# Editing a nanobody against the flagellar secretion chaperone FliS

Target, bacterial FliS: MAFRKKGLASYGEVSIQAGTAYADSVQLIQMLFDGLIDSLSAAEGQVERNEIEAKGQSLSRATRILLGLQGSLDIEKGGEIAANLADLYDYCTRRLMHANLKNDLEAIQEVKRLISEVREAWAQVPELLQQQQVASVG

Starting nanobody, numbered sequentially along the chain: QVQLVQSGGGLVQAGGSLRLSCAASVRLSDLLMIGWYRQAPGKQRELVADIIAGSIINYADSGKGRFTISRDNAKNTVYLQMNRLKPEDTAVYYCHAEDARSLGDEAWGQGTQVTVSS

Predicted structure:
């Protein structure tokens, strides 16, 4: 599943134009992605080293961060993009529950790949909004 | 660096209640997570409850239904209300936070003793 960068930038624009709280939310969401990827990378290595209890702690942290990402979504203003993100986060949560139960390295790697795609697109939102802002004034 | 200052705690009889407080040196909205851990003698430190991204509340099973985490954003403070306390709740309770602006920067409060007598 790949997210279109323009669609994600439009979602970020709506959030920022609705108020300054949404600008803080974009920055916080970027930090949630970073924390999530950090937890998944730790779990990856821990599974590879057969550190099962540490892996459980890392996946638990990852799952709590996913709940935060899901709770940050504005379904009413975000439309189809927010709905697609909600589905993705729900899928990722279920995959990590499976990975934790089965020590499934491939499931961890799948979630890491999916989240990395969204994070990469989200990292470009501030720049794309600046380009839209200049076009709007001009 | 985030600093956490705890208050509350003490000795209480089984069935009683206590409220713990934790004041942060930054806005609660600047924290990825903030919550409570506890450590009984000879045991590992364990999560009790936390608030993730200012909105998502998570409870460990040991205190679910008896403990309530809440916050006062104007005071940058989180609370742990502990009801129907049991001797097994006896532990040092620690406030814990992770700074959303600097991942990996954790802060721990000084700890407060909670002792529940039978």

All structures and binding effects described here come from computation rather than measurement.

## 1. M33V

With M33V, the binder is predicted to be looser than the parent sequence, the best design so far. The edit replaces a flexible CDR1 methionine with a shorter, branched valine. Neither version can be placed reliably on FliS, so contacts cannot explain the loss. Met33 stays.

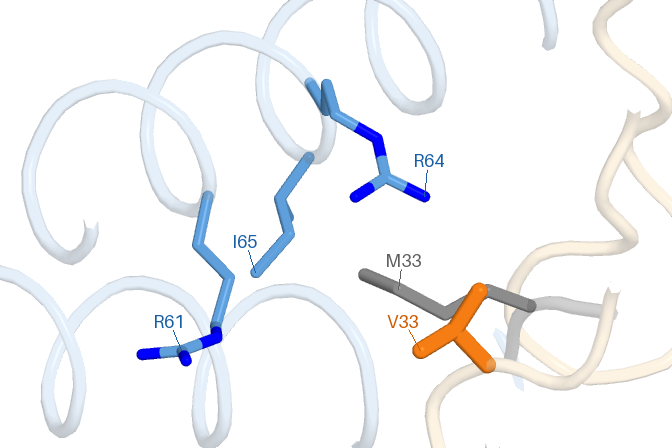
M33V with target Arg61, Arg64 and Ile65, showing the old side chain in gray, the new one in orange and target residues in blue. Dashes in these pictures mark polar contacts in a single prediction; the description keeps to bonds found in a majority of the models.

## 2. R101F and L103K

Assuming the binder acquires R101F and L103K, the complex is expected to be less stable. CDR3 trades a positive charge for a ring at 101 and gains a positive charge at 103. The binding mode is uncertain before and after, and neither edit can be blamed alone. Both are dropped.

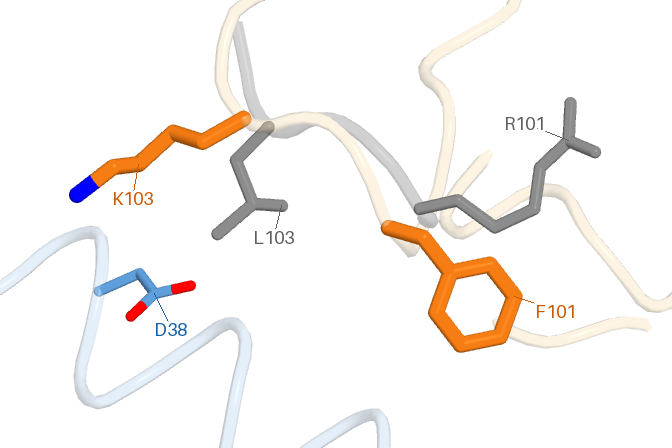
R101F and L103K with target Asp38, the old binder overlaid on the new pose.

## 3. I52Q

Once I52Q is in the sequence, predicted affinity is lower. Replacing this CDR2 isoleucine with a polar amide may remove useful hydrophobic surface, though there is no dependable pose to check that against. Ile52 stays.

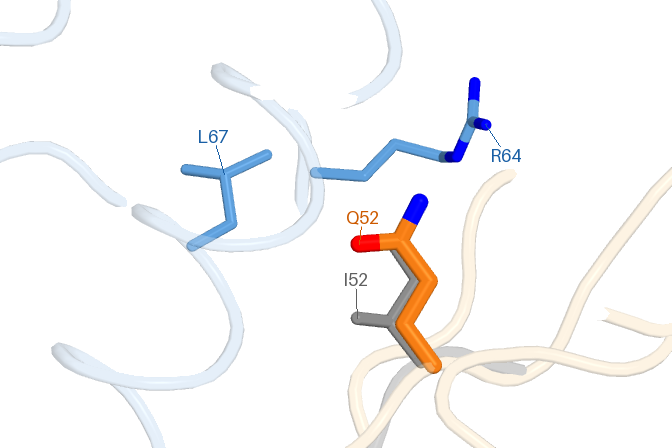
I52Q with target Arg64 and Leu67, the old binder overlaid on the new pose.

## 4. S55G and A100G

Together, S55G and A100G make the binder far tighter in the prediction, and it now settles into a defined pose. Gly55 in CDR2 makes no consistent contact, while Gly100 in CDR3 only grazes target Met31.

Direct contacts therefore explain little. Glycine may let the loops bend differently or remove an obstruction, but the two contributions cannot be separated. Both edits enter the parent sequence.

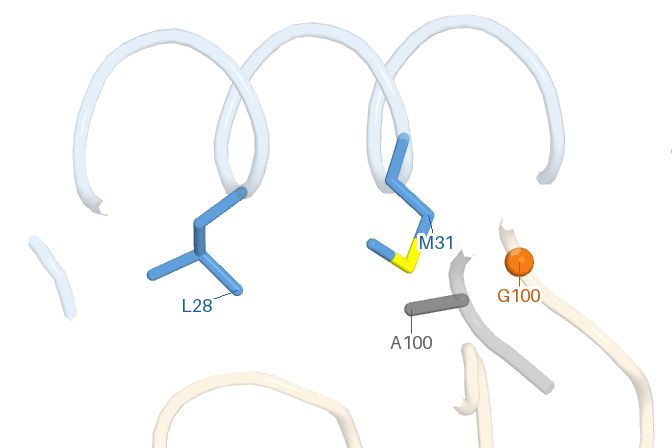
A100G with target Leu28 and Met31.

## 5. S29F

If the binder takes on S29F, the modelled complex is less stable. Ser29 in CDR1 just brushes target Met31, and phenylalanine does no more. The ring plausibly adds exposed hydrophobic surface with no packing in return, so Ser29 stays.

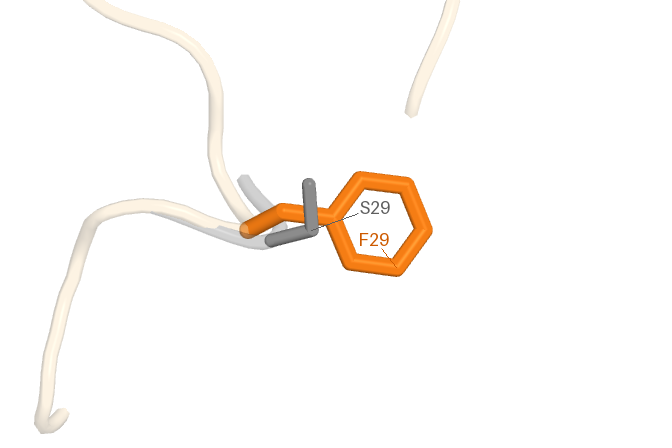
S29F, with no target residue near enough to draw.

## 6. D30N

With D30N in place, computed affinity is about the same. Both aspartate and asparagine make only marginal contact with target Met31, suggesting that this CDR1 charge matters little. The parent sequence keeps Asp30.

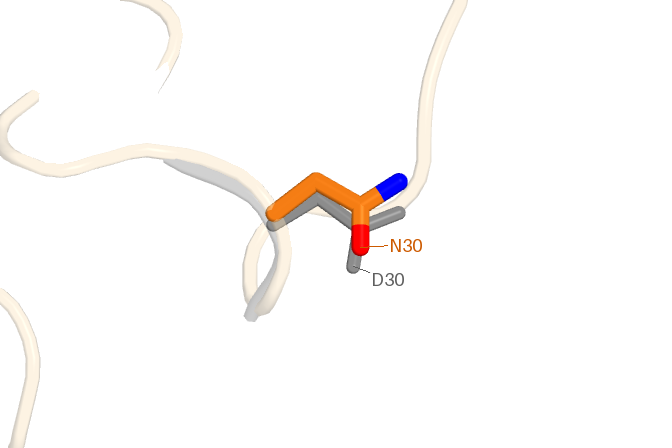
D30N, with no target residue within drawing range.

## 7. M33Y

The M33Y binder is predicted to be far looser than the parent sequence. Met33 rests against target Arg61 and Ile65, whereas tyrosine only skims target Arg64. The binder's framework Leu47 also loses its contact with Arg64.

Methionine can bend to fit beside an isoleucine and the hydrocarbon part of an arginine. A rigid ring tipped with a hydroxyl apparently fits poorly, and the edit is discarded.

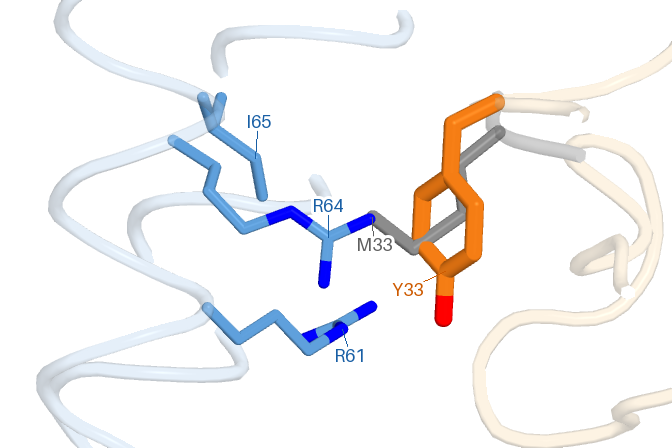
M33Y with target Arg61, Arg64 and Ile65.

## 8. I56T

Assuming the binder acquires I56T, the complex is predicted to be more stable. Ile56 in CDR2 lies across target Leu67, Gly68 and Gly71, and threonine keeps only the first two.

Glycines leave a helix's backbone exposed, so a smaller, partly polar side chain may suit this patch despite covering less of it. Thr56 is carried forward.

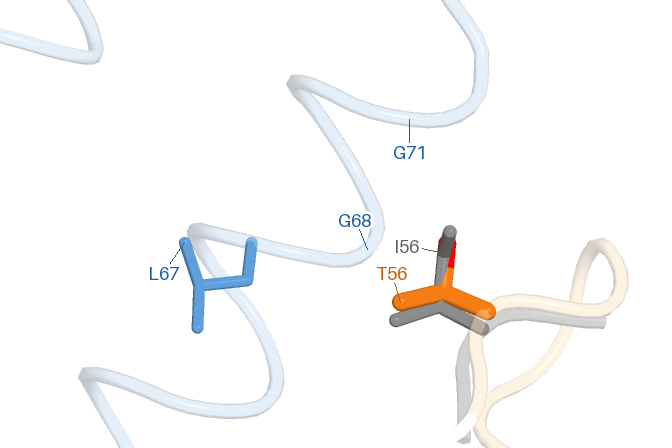
I56T with target Leu67, Gly68 and Gly71.

## 9. M33F

Once M33F is introduced, expected affinity is essentially unchanged. In the current parent sequence, Met33 contacts target Ile65, and phenylalanine reaches Arg61 and Arg64 as well. Binder Ile52 gains target Leu67, but binder Leu47 and Asn58 lose Arg64, and binder Thr56 loses Gly68.

These changes seem to cancel, and Met33 stays. Since a ring is tolerated, tyrosine's trouble may have been its hydroxyl, although that trial had a different residue at 56.

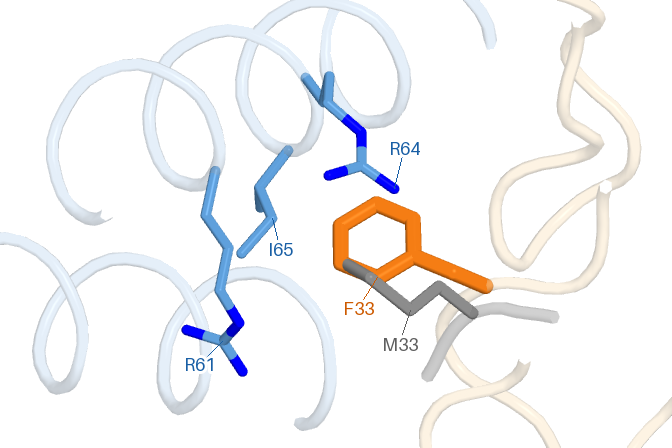
M33F with target Arg61, Arg64 and Ile65.

## 10. I52D

With I52D, the binder is predicted to be much looser. Ile52 sits against target Arg64, so an acid might seem a natural partner, yet the aspartate variant has no reliable pose. Together with the glutamine result, this suggests that the position needs nonpolar packing. Ile52 is retained.

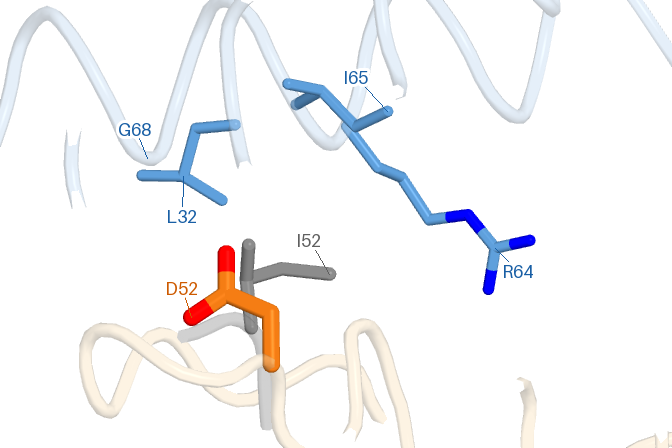
I52D with target Leu32, Arg64, Ile65 and Gly68.

## 11. L103M

If the binder picks up L103M, the modelled complex is about as stable as before. Either CDR3 side chain lies against target Asp34 and Gly35. Similar size and hydrophobicity probably make them interchangeable here, and Leu103 stays.

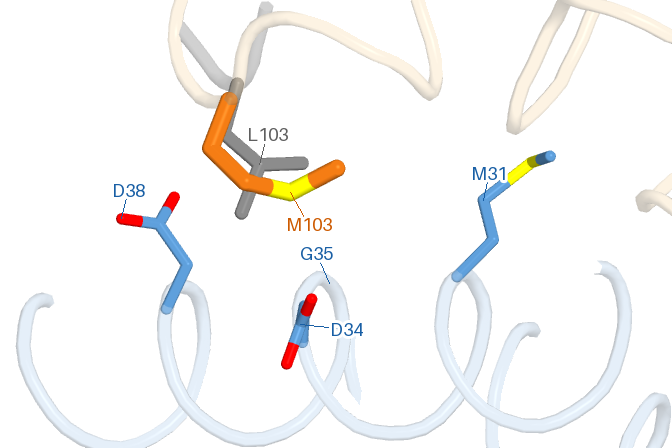
L103M with target Met31, Asp34, Gly35 and Asp38.

## 12. N58Y

Once N58Y is in the sequence, predicted affinity is higher. Asn58 in CDR2 contacts target Arg64, and tyrosine keeps that contact while extending to Leu67. Binder Met33 also gains packing against Arg64.

A broad aromatic face can cover both an arginine and a neighbouring leucine, which plausibly explains the gain. Tyr58 joins the parent sequence.

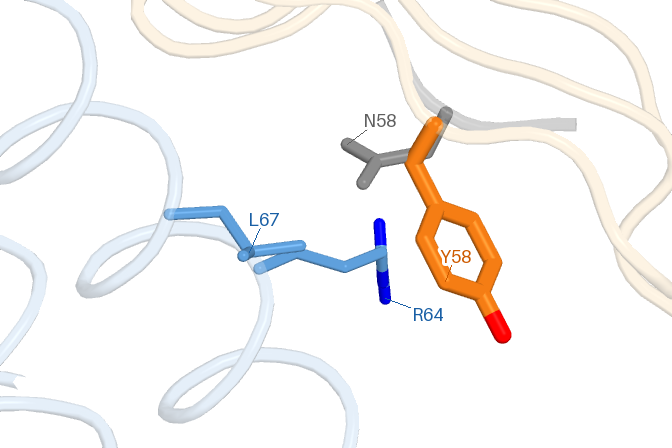
N58Y with target Arg64 and Leu67.

## 13. S29L and T56L

Carrying S29L and T56L, the binder is expected to be far looser than the parent sequence. Leu29, like serine, hardly reaches target Met31. Leu56 keeps target Leu67 and Gly68 and adds Val14 and Ile16, but the pose shifts. Binder Met33 loses target Arg64, binder Ile52 loses Gly68, and binder Glu98 ends up near the similarly negative target Asp38.

Lost packing and charge repulsion may outweigh the new contacts, though neither edit is tested alone. Both are dropped.

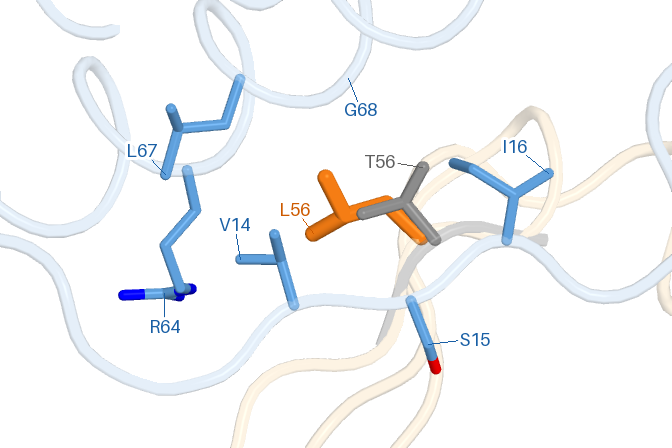
T56L with target Val14, Ser15, Ile16, Arg64, Leu67 and Gly68, the old binder overlaid on the new pose.

## 14. S29R

Assuming the binder acquires S29R, computed stability of the complex stays about level. Where serine only grazes target Met31, arginine forms a salt bridge with target Asp24. Ion pairs at an interface's rim compete with water, which may be why this one brings no clear benefit. Ser29 remains.

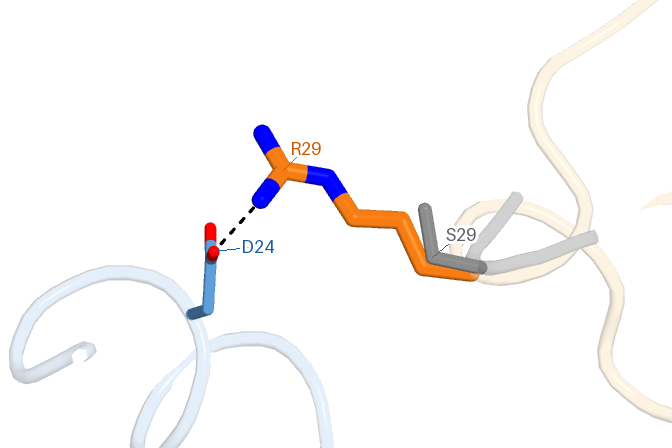
S29R with target Asp24.

## 15. T56W

With T56W in place, predicted affinity is lower. Tryptophan adds target Gly71 to threonine's contacts with Leu67 and Gly68, and binder Leu103 gains target Asp38. However, binder Met33 and Ile52 again lose Arg64 and Gly68, respectively. Bulk at 56 appears to disturb the surrounding fit, so Thr56 is kept.

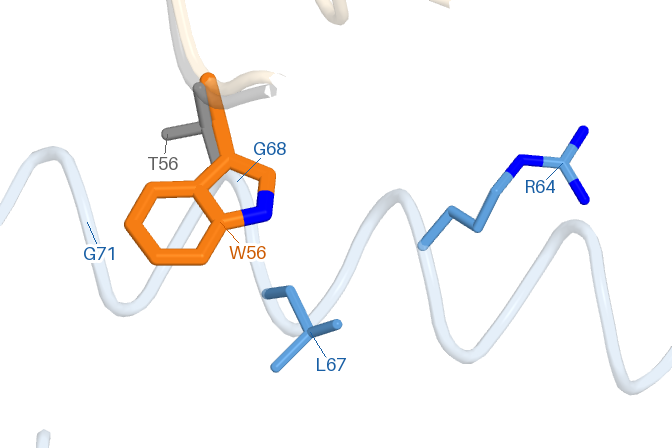
T56W with target Arg64, Leu67, Gly68 and Gly71.

## 16. G54Y

The G54Y binder is modelled as far looser than the parent sequence. Gly54 in CDR2 has only a glancing contact with target Leu28. Tyrosine hydrogen-bonds to the backbone of target Ser25 and nestles against Leu28, Ile29, Leu32 and Ser72, while binder Leu103 gains Asp38.

Meanwhile, binder Met33 loses both target Arg61 and Arg64. The ring may win its local contacts at the expense of more valuable central ones. Gly54 stays.

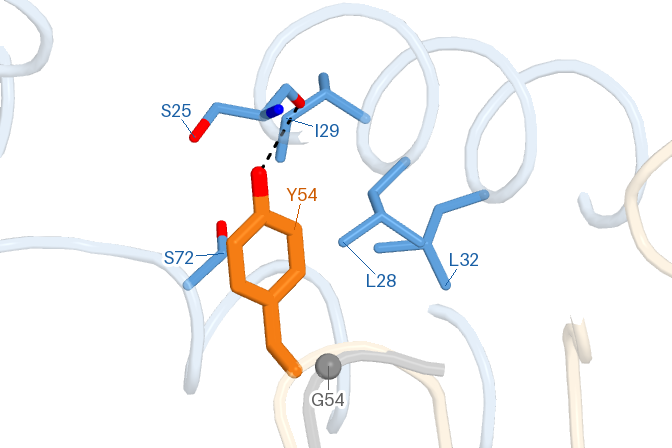
G54Y with target Ser25, Leu28, Ile29, Leu32 and Ser72.

## What FliS wants from a binder

The best design overall comes from trial 12. It carries S55G, I56T, N58Y and A100G, has a confidently modelled interface, and is predicted to bind far better than the start.

Final sequence: QVQLVQSGGGLVQAGGSLRLSCAASVRLSDLLMIGWYRQAPGKQRELVADIIAGGTIYYADSGKGRFTISRDNAKNTVYLQMNRLKPEDTAVYYCHAEDGRSLGDEAWGQGTQVTVSS

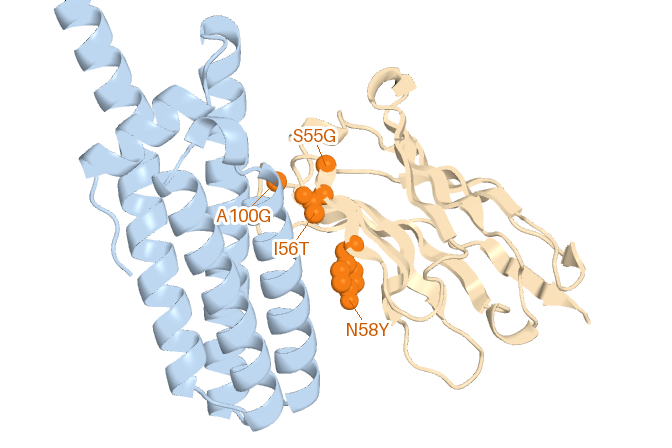
The final complex, with FliS in pale blue, the binder in pale orange and side chains that differ from the start as orange spheres.

The predictions favor close packing along the target helix from Arg61 to Gly68. Target Arg64 is central, contacted by binder Met33, Leu47, Ile52 and Tyr58 and salt-bridged to Asp50, while binder Glu98 pairs with target Arg61. Nearby, binder Leu32 covers target Met31 and Leu32, binder Ala53 also meets target Leu32, and binder Leu103 covers Asp34 and Gly35. Framework Gln44 hydrogen-bonds to target Glu53. Binder positions 32, 44, 47, 50, 53 and 98 are never edited, so their roles rest on the modelled structure alone.

On the binder, the predictions favor methionine or phenylalanine at 33, nonpolar isoleucine at 52, compact threonine at 56 and aromatic tyrosine at 58, with leucine and methionine equivalent at 103. They also favor glycine at 54 and the glycine pair at 55 and 100.

They argue against valine or tyrosine at 33, polar or acidic residues at 52, large rings at 54 or 56, and phenylalanine at 29. Above all, they give no reward for extra contacts that come at the cost of packing around target Arg61 and Arg64.